# Minibinder mutations against a HicA-like toxin

The target is the HicA-like toxin of a HicAB toxin-antitoxin system from Chromatiaceae.

Target sequence: MMVSTNPDVRALVRWALKQYPWLCLEPGSKHWRLRSERSQDFTPIPVSPSEFKVVKQLRAQIRRLAQQGRGLIDSKRR

Starting binder sequence: MLEELDPFFAIFARLIRELARAAEAGDATRFERVLDRFDEERAEFYMTLFDILEAAGLSEEEEDRILREQYERVQRYRRRVDRLIERIRAAQ

Computed backbone of the complex, before any changes:
Amino acid sequence: MMVSTNPDVRALVRWALKQYPWLCLEPGSKHWRLRSERSQDFTPIPVSPSEFKVVKQLRAQIRRLAQQGRGLIDSKRR
Amino acid sequence: MLEELDPFFAIFARLIRELARAAEAGDATRFERVLDRFDEERAEFYMTLFDILEAAGLSEEEEDRILREQYERVQRYRRRVDRLIERIRAAQ
């Protein structure tokens, strides 16, 4: 199943999965989801037409998910 | 600032030439491998671009203007690749 019709979204998702092994893909009802195995948080993967704001938003979600569960939940001492 | 992105566009141009050569040779395995590389480099480009702009401390409006310009620049390369993909699929 295609995770998005947007080729830039597909490229970013593939990149993220290579960079952050604790992220995974899972199917949702209408959208694939990018999930952190460490935090159990996720973001739906957009399927909308190409536009730069979708790419910007997805990059922000990738960064958020990637930082969750990096071994430190206890304090702001990182 | 944006000069850091120049090597990416050289890489895009090189990868498109490699895609064209693989298509001419009918080498689907090579074509798919180079296509995967092109997608990977585009993702690296976007991550680098956003990092540069965040460090620059620009207003949201100026940041969005630069992002739109660079996004459209990359889309011209992506559309060239799409045409190569269509040619190969039509030749099958």

All structures and binding outcomes here are computed predictions, so experiments might show something different.

## Glu24→Ala + Asp36→Glu

With Glu24→Ala + Asp36→Glu, the binder likely ranks below the starting sequence, which remains the parent sequence. Binder Glu24 has no steady target contact, while Asp36 forms a salt bridge with target Arg14. The variant cannot be placed reliably, so contacts do not explain the decline.

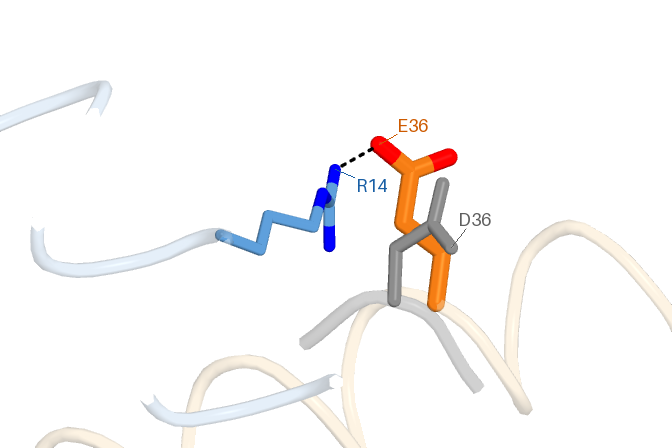
Asp36→Glu beside target Arg14, with the old side chain gray, the new one orange and the target residue blue. Each close-up shows one of several predicted models, with close polar atoms joined by dashes; the text goes by what most predictions agree on, which may be fewer bonds.

## Thr29→Glu + Glu63→Ser

Thr29→Glu + Glu63→Ser raises predicted binding, and both mutations carry forward. Position 29 has no steady target contact before or after, and Ser63 gives up a salt bridge with target Lys56. Meanwhile, binder Tyr71 gains a hydrogen bond to target Ser50 and packing against Val55. This may outweigh the lost bridge, though neither mutation can be credited alone.

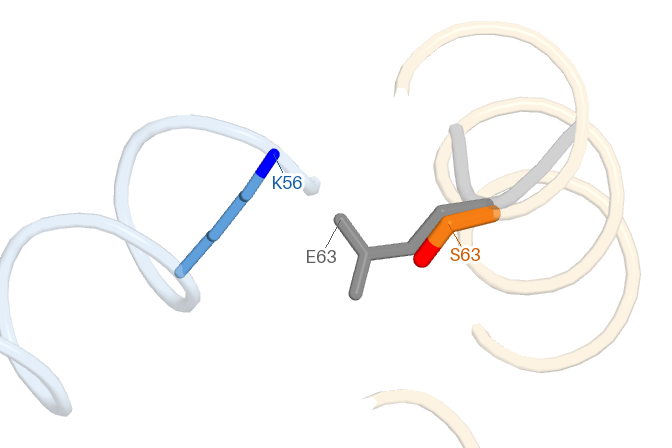
Glu63→Ser beside target Lys56.

## Arg78→Tyr

The Arg78→Tyr variant shows poorer predicted binding and is dropped. Arginine rests against target Pro7, whereas tyrosine finds no steady partner. The binder shifts, and despite some new contacts, its Asp36, Asp39 and Glu40 lose their salt bridges to target Arg14 or Lys18.

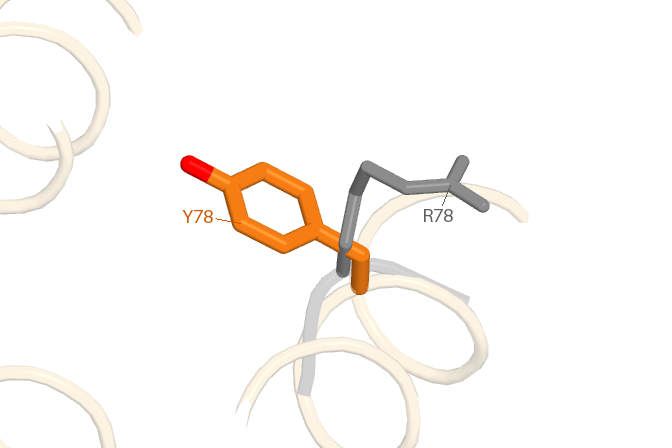
Arg78→Tyr, with the old binder overlaid on the new pose.

## Tyr71→Leu

As for Tyr71→Leu, the binder is predicted to end up binding far worse, so tyrosine stays. It hydrogen-bonds to target Asp8, Ser50 and the Glu51 backbone while packing against Glu51, Phe52 and Val55. Leucine has neither the hydroxyl nor the ring, which may be why no dependable binding mode emerges.

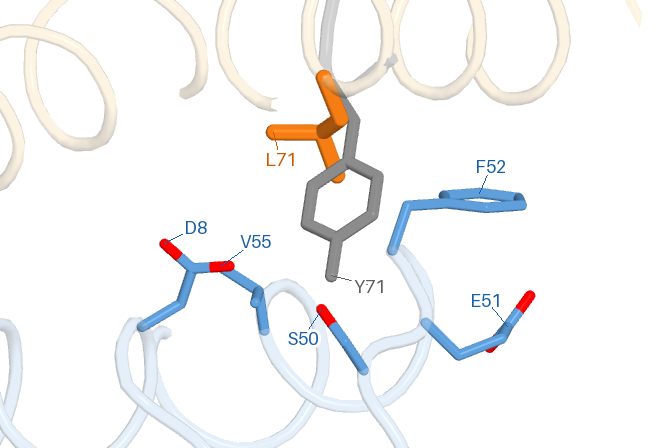
Tyr71→Leu overlaid on the earlier pose, with target Asp8, Ser50, Glu51, Phe52 and Val55.

## Glu44→Asp

For predicted binding, Glu44→Asp is strongly detrimental and is not kept. Both side chains hydrogen-bond to target Trp15, but only glutamate also packs against it. Aspartate is one methylene shorter, and the binder shifts, suggesting that reach matters even when charge is preserved.

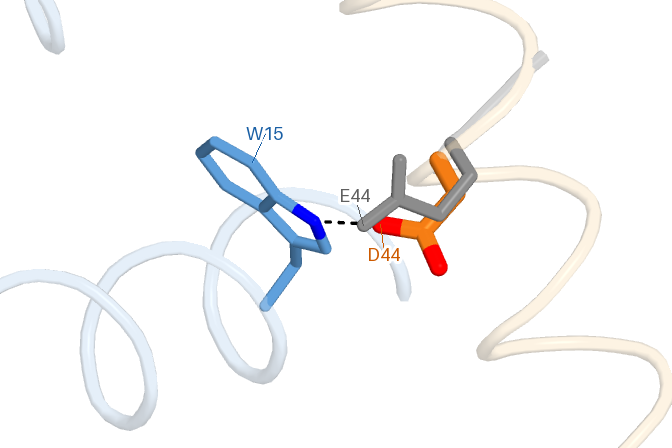
Glu44→Asp beside target Trp15.

## Phe50→Leu

With Phe50→Leu, the binder likely ranks above the parent sequence, and the mutation is adopted. Leucine touches the same target residues: Val55, Lys56 and Arg59. Binder Asp64 gains a salt bridge with target Lys53, while binder Tyr71 loses hydrogen bonds to target Asp8 and the Glu51 backbone. The smaller hydrophobic side chain may fit more easily against this target helix.

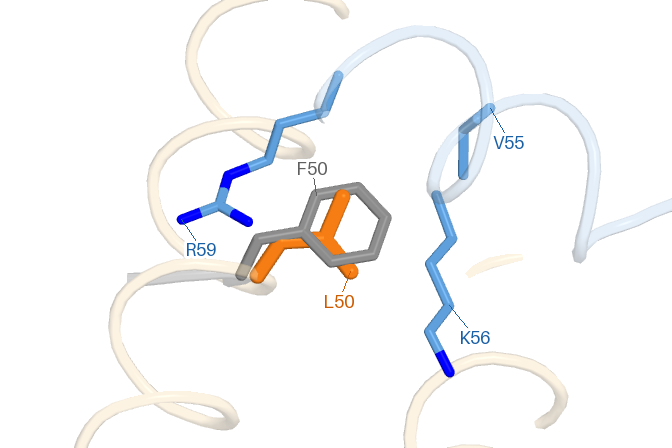
Phe50→Leu with target Val55, Lys56 and Arg59.

## Glu44→Met + Arg68→Tyr

Glu44→Met + Arg68→Tyr sends predicted binding sharply down, and neither is retained. Methionine loses glutamate's hydrogen bond and packing with target Trp15. In a shifted pose, position 68 leaves target Phe52 for Pro27 and Trp32, and binder Asp64 also loses Phe52. Either mutation could be responsible.

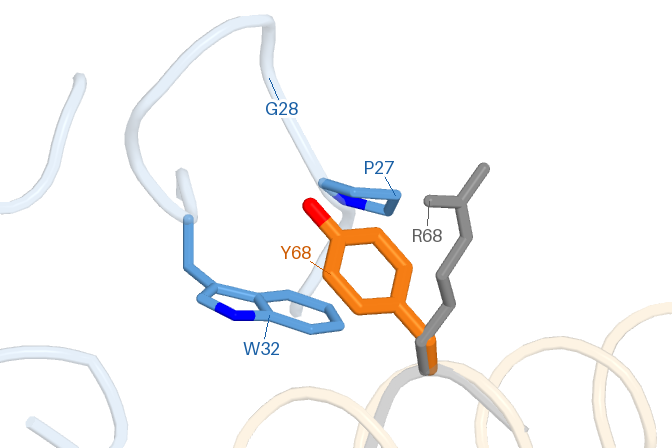
Arg68→Tyr near target Pro27, Gly28 and Trp32, with the old binder overlaid on the new pose.

## Asp64→Leu + Tyr71→Arg

The Asp64→Leu + Tyr71→Arg variant shows much poorer computed binding and is discarded. The binder docks differently, with position 64 trading target Phe52 and salt bridges to Lys53 and Lys56 for Pro27 and Trp32. Binder Arg71 pairs with target Glu26 and the Leu25 backbone but approaches the like-charged Arg35. These contacts apparently cannot replace those around target Phe52.

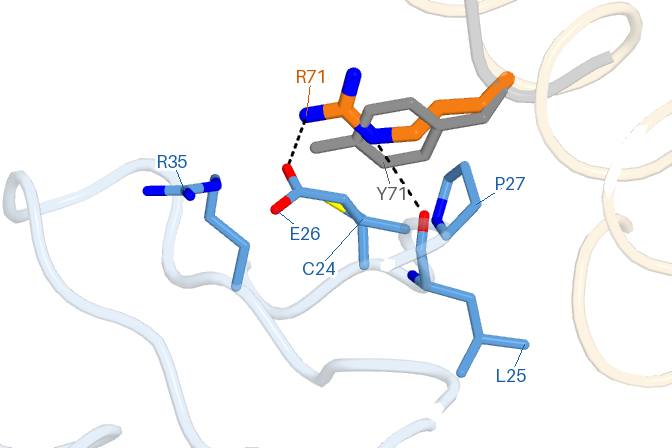
Tyr71→Arg near target Leu25, Glu26 and Arg35, with the old binder overlaid on the new pose.

## Glu54→Asp + Gln75→Met

As for Glu54→Asp + Gln75→Met, the binder is expected to bind worse, leaving the parent sequence unchanged. The shorter Asp54 keeps a salt bridge with target Arg59 but loses Arg63. Met75 only grazes target Asp8, to which glutamine hydrogen-bonds. The pose shifts, and either polar loss may contribute.

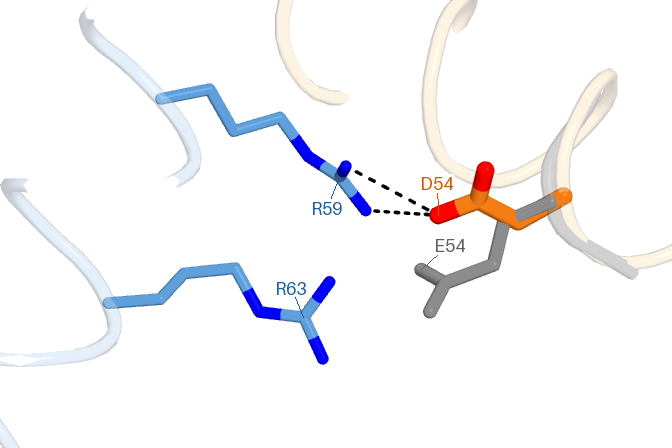
Glu54→Asp with target Arg59 and Arg63.

## Arg42→Tyr + Leu50→Lys + Asp51→Leu + Leu67→Lys

For modelled binding, Arg42→Tyr + Leu50→Lys + Asp51→Leu + Leu67→Lys is highly detrimental and is set aside. No reliable complex emerges. This step removes salt bridges to target Asp8 and Arg59, and replaces hydrophobic packing with positive charges near target Lys56 and Arg59, where repulsion is plausible.

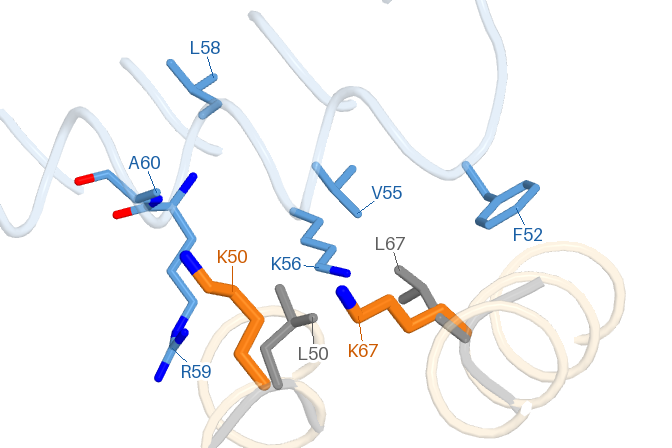
Leu50→Lys + Leu67→Lys overlaid on the earlier pose, with target Phe52, Val55, Lys56 and Arg59.

## Glu44→Met + Leu50→Arg

Glu44→Met + Leu50→Arg takes predicted binding far below that of the parent sequence, which stays. The variant's placement is uncertain. Methionine cannot reproduce glutamate's hydrogen bond to target Trp15, and arginine may be repelled by target Lys56 and Arg59.

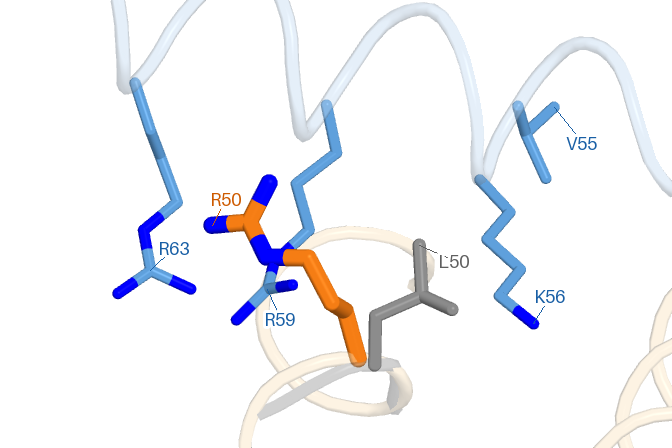
Leu50→Arg overlaid on the earlier pose, with target Val55, Lys56, Arg59 and Arg63.

## Glu18→Arg + Ala22→Leu + Glu40→Asp + Leu67→Phe

The Glu18→Arg + Ala22→Leu + Glu40→Asp + Leu67→Phe variant shows better predicted binding and becomes the parent sequence. Positions 18 and 22, on the binder's first helix, make no steady target contact. Asp40 keeps the bridge to target Lys18 and adds one to Arg14, which binder Asp39 relinquishes. Phe67 presents a larger surface to the same target residues, Phe52, Val55 and Lys56, and binder Asp51 gains a bridge to target Arg63. The individual contributions cannot be separated.

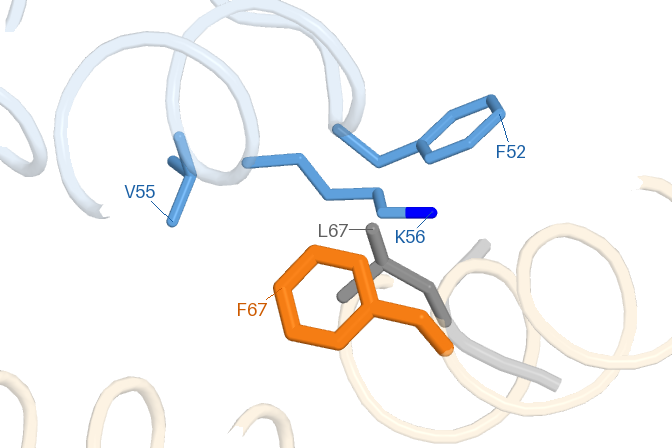
Leu67→Phe with target Phe52, Val55 and Lys56.

## Arg42→Asp + Met47→Trp + Glu54→Leu + Arg78→Tyr

As for Arg42→Asp + Met47→Trp + Glu54→Leu + Arg78→Tyr, predicted binding ends up far worse, and none is kept. No trustworthy pose results. Asp42 may repel target Asp8, and tryptophan may crowd methionine's place among target Leu12, Trp15, Arg59 and Arg63. The step also removes Glu54's bridge to target Arg59 and the arginine resting on target Pro7.

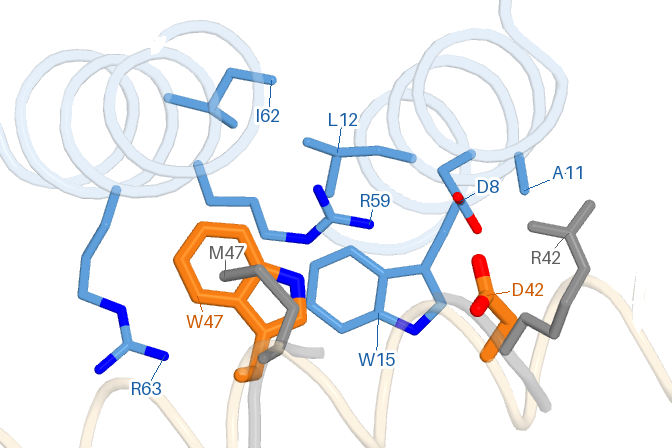
Met47→Trp + Arg42→Asp with target Asp8, Leu12, Trp15, Arg59 and Arg63.

## Asp39→Tyr + Arg42→Tyr + Glu54→Arg + Asp64→Trp

Asp39→Tyr + Arg42→Tyr + Glu54→Arg + Asp64→Trp is predicted to be very harmful to binding and is dropped. Binder Asp39 only brushes target Ala11, but the other replaced residues form salt bridges with target Asp8, Arg59, Lys53 and Lys56. Losing that charge pairing may explain why the variant has no convincing placement.

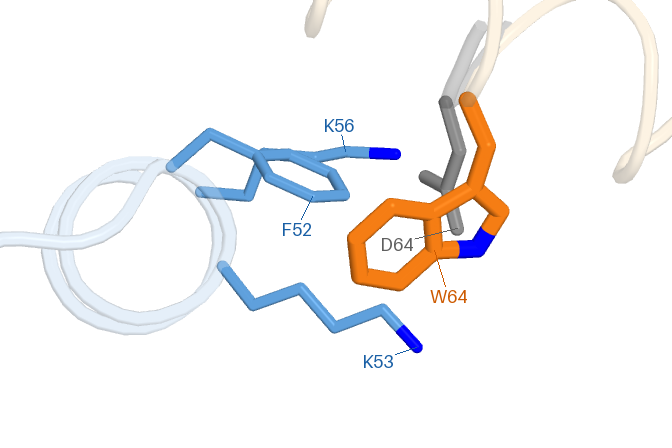
Asp64→Trp overlaid on the earlier pose, with target Phe52, Lys53 and Lys56.

## Asp51→Tyr

With Asp51→Tyr, the binder likely ranks far below the parent sequence, so aspartate remains. Salt bridges with target Arg59 and Arg63 give way to a glancing contact with Arg59, and binder Tyr71 loses a hydrogen bond to target Asp8. Gains elsewhere do not compensate, suggesting that this arginine pair needs an acidic partner.

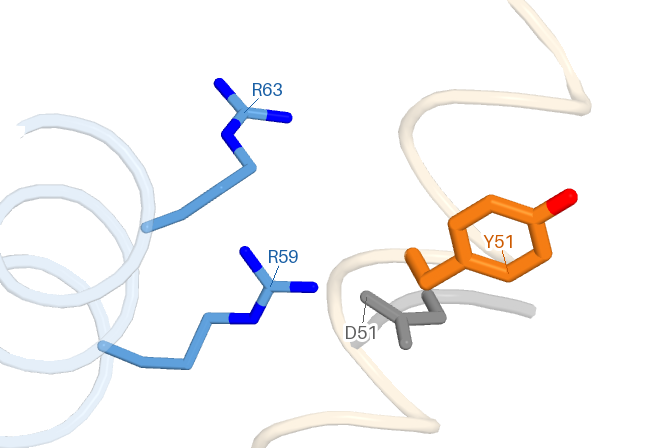
Asp51→Tyr with target Arg59 and Arg63.

## Phe67→Ile + Arg68→Ile

Phe67→Ile + Arg68→Ile brings computed binding steeply down and is not adopted. Both isoleucines still touch target Phe52, but position 67 loses target Val55 and Lys56, and binder Asp64 loses its bridge to target Lys53. A shorter, β-branched side chain may cover this patch poorly, although Arg68→Ile could also contribute.

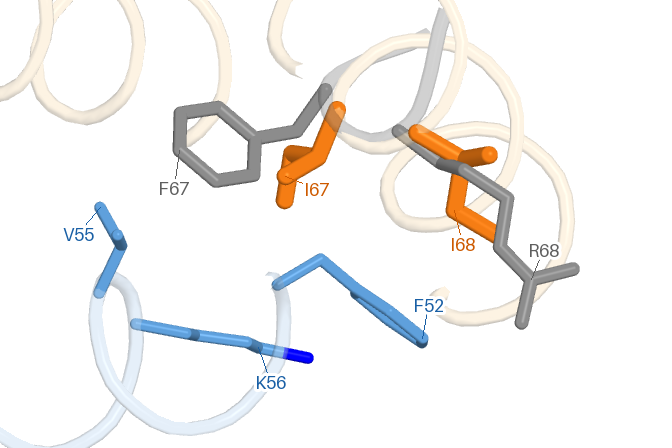
Phe67→Ile + Arg68→Ile with target Phe52, Val55 and Lys56.

## Asp36→Glu

The Asp36→Glu variant shows essentially unchanged predicted binding, and the parent sequence stays. Either acid lies against target Arg14 and forms a salt bridge with it. The first step's decline may therefore reflect Glu24→Ala, though the surrounding sequence now differs.

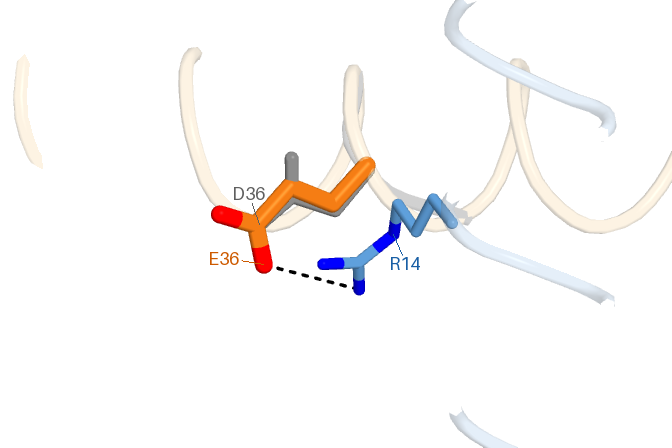
Asp36→Glu beside target Arg14.

## Asp64→Met + Phe67→Val + Gln75→Asp + Arg78→Ile

As far as predicted binding goes, Asp64→Met + Phe67→Val + Gln75→Asp + Arg78→Ile is severely detrimental and is discarded. Without a reliable pose, the causes remain tentative: lost bridges to target Lys53 and Lys56, reduced packing around target Phe52 and Pro7, and a new acid facing target Asp8.

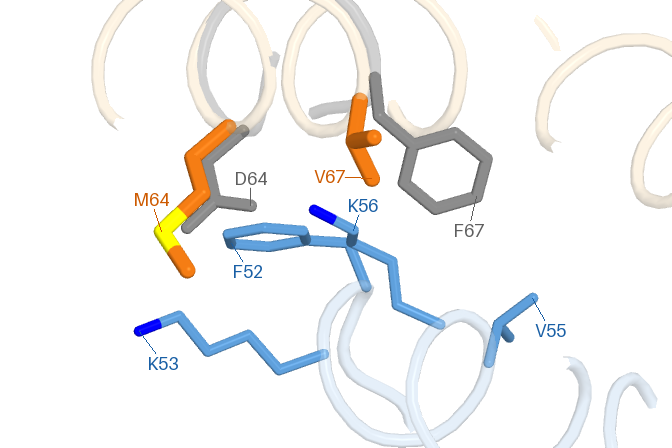
Phe67→Val + Asp64→Met overlaid on the earlier pose, with target Phe52, Lys53, Val55 and Lys56.

## The resulting design and the target's preferences

The best design carries Glu18→Arg + Ala22→Leu + Thr29→Glu + Glu40→Asp + Phe50→Leu + Glu63→Ser + Leu67→Phe. It is predicted to bind far better than the start, through a confidently modelled interface on its second and third helices.

Final binder sequence: MLEELDPFFAIFARLIRRLARLAEAGDAERFERVLDRFDDERAEFYMTLLDILEAAGLSEEESDRIFREQYERVQRYRRRVDRLIERIRAAQ

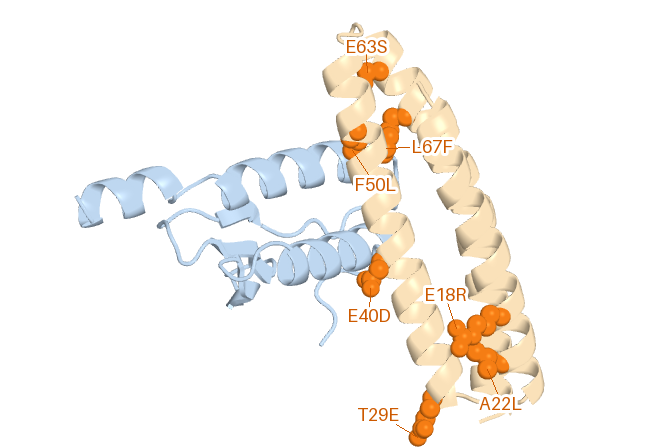
The final complex, with the target pale blue, the binder pale orange and side chains that differ from the start as orange spheres.

The predictions favor acidic binder residues opposite the target's positive charges: positions 36 and 40 facing the Arg14 and Lys18 patch, 51 and 54 facing the Arg59 and Arg63 patch, and 64 facing Lys53 and Lys56. Asp51 has the clearest individual support, while position 36 accepts either acid.

Between these charges, they favor hydrophobic packing, with binder Ala43 and Met47 against target Leu12 and Trp15, leucine over phenylalanine at position 50, and binder Phe67 across target Phe52, Val55 and Lys56. Position 71 appears to need tyrosine's combination of ring and hydroxyl, and position 44 glutamate's reach to target Trp15. Binder Arg42, Tyr46 and Gln75 supply polar partners for target Asp8, while binder Arg78 covers target Pro7.

The predictions argue against shortening Glu44, putting leucine at 71, or putting tyrosine at 51 or 78. On the weaker evidence of combined mutations, they also disfavor positive charge at 50, 54 or 67, β-branched residues at 67, nonpolar residues at 64, and acids facing target Asp8.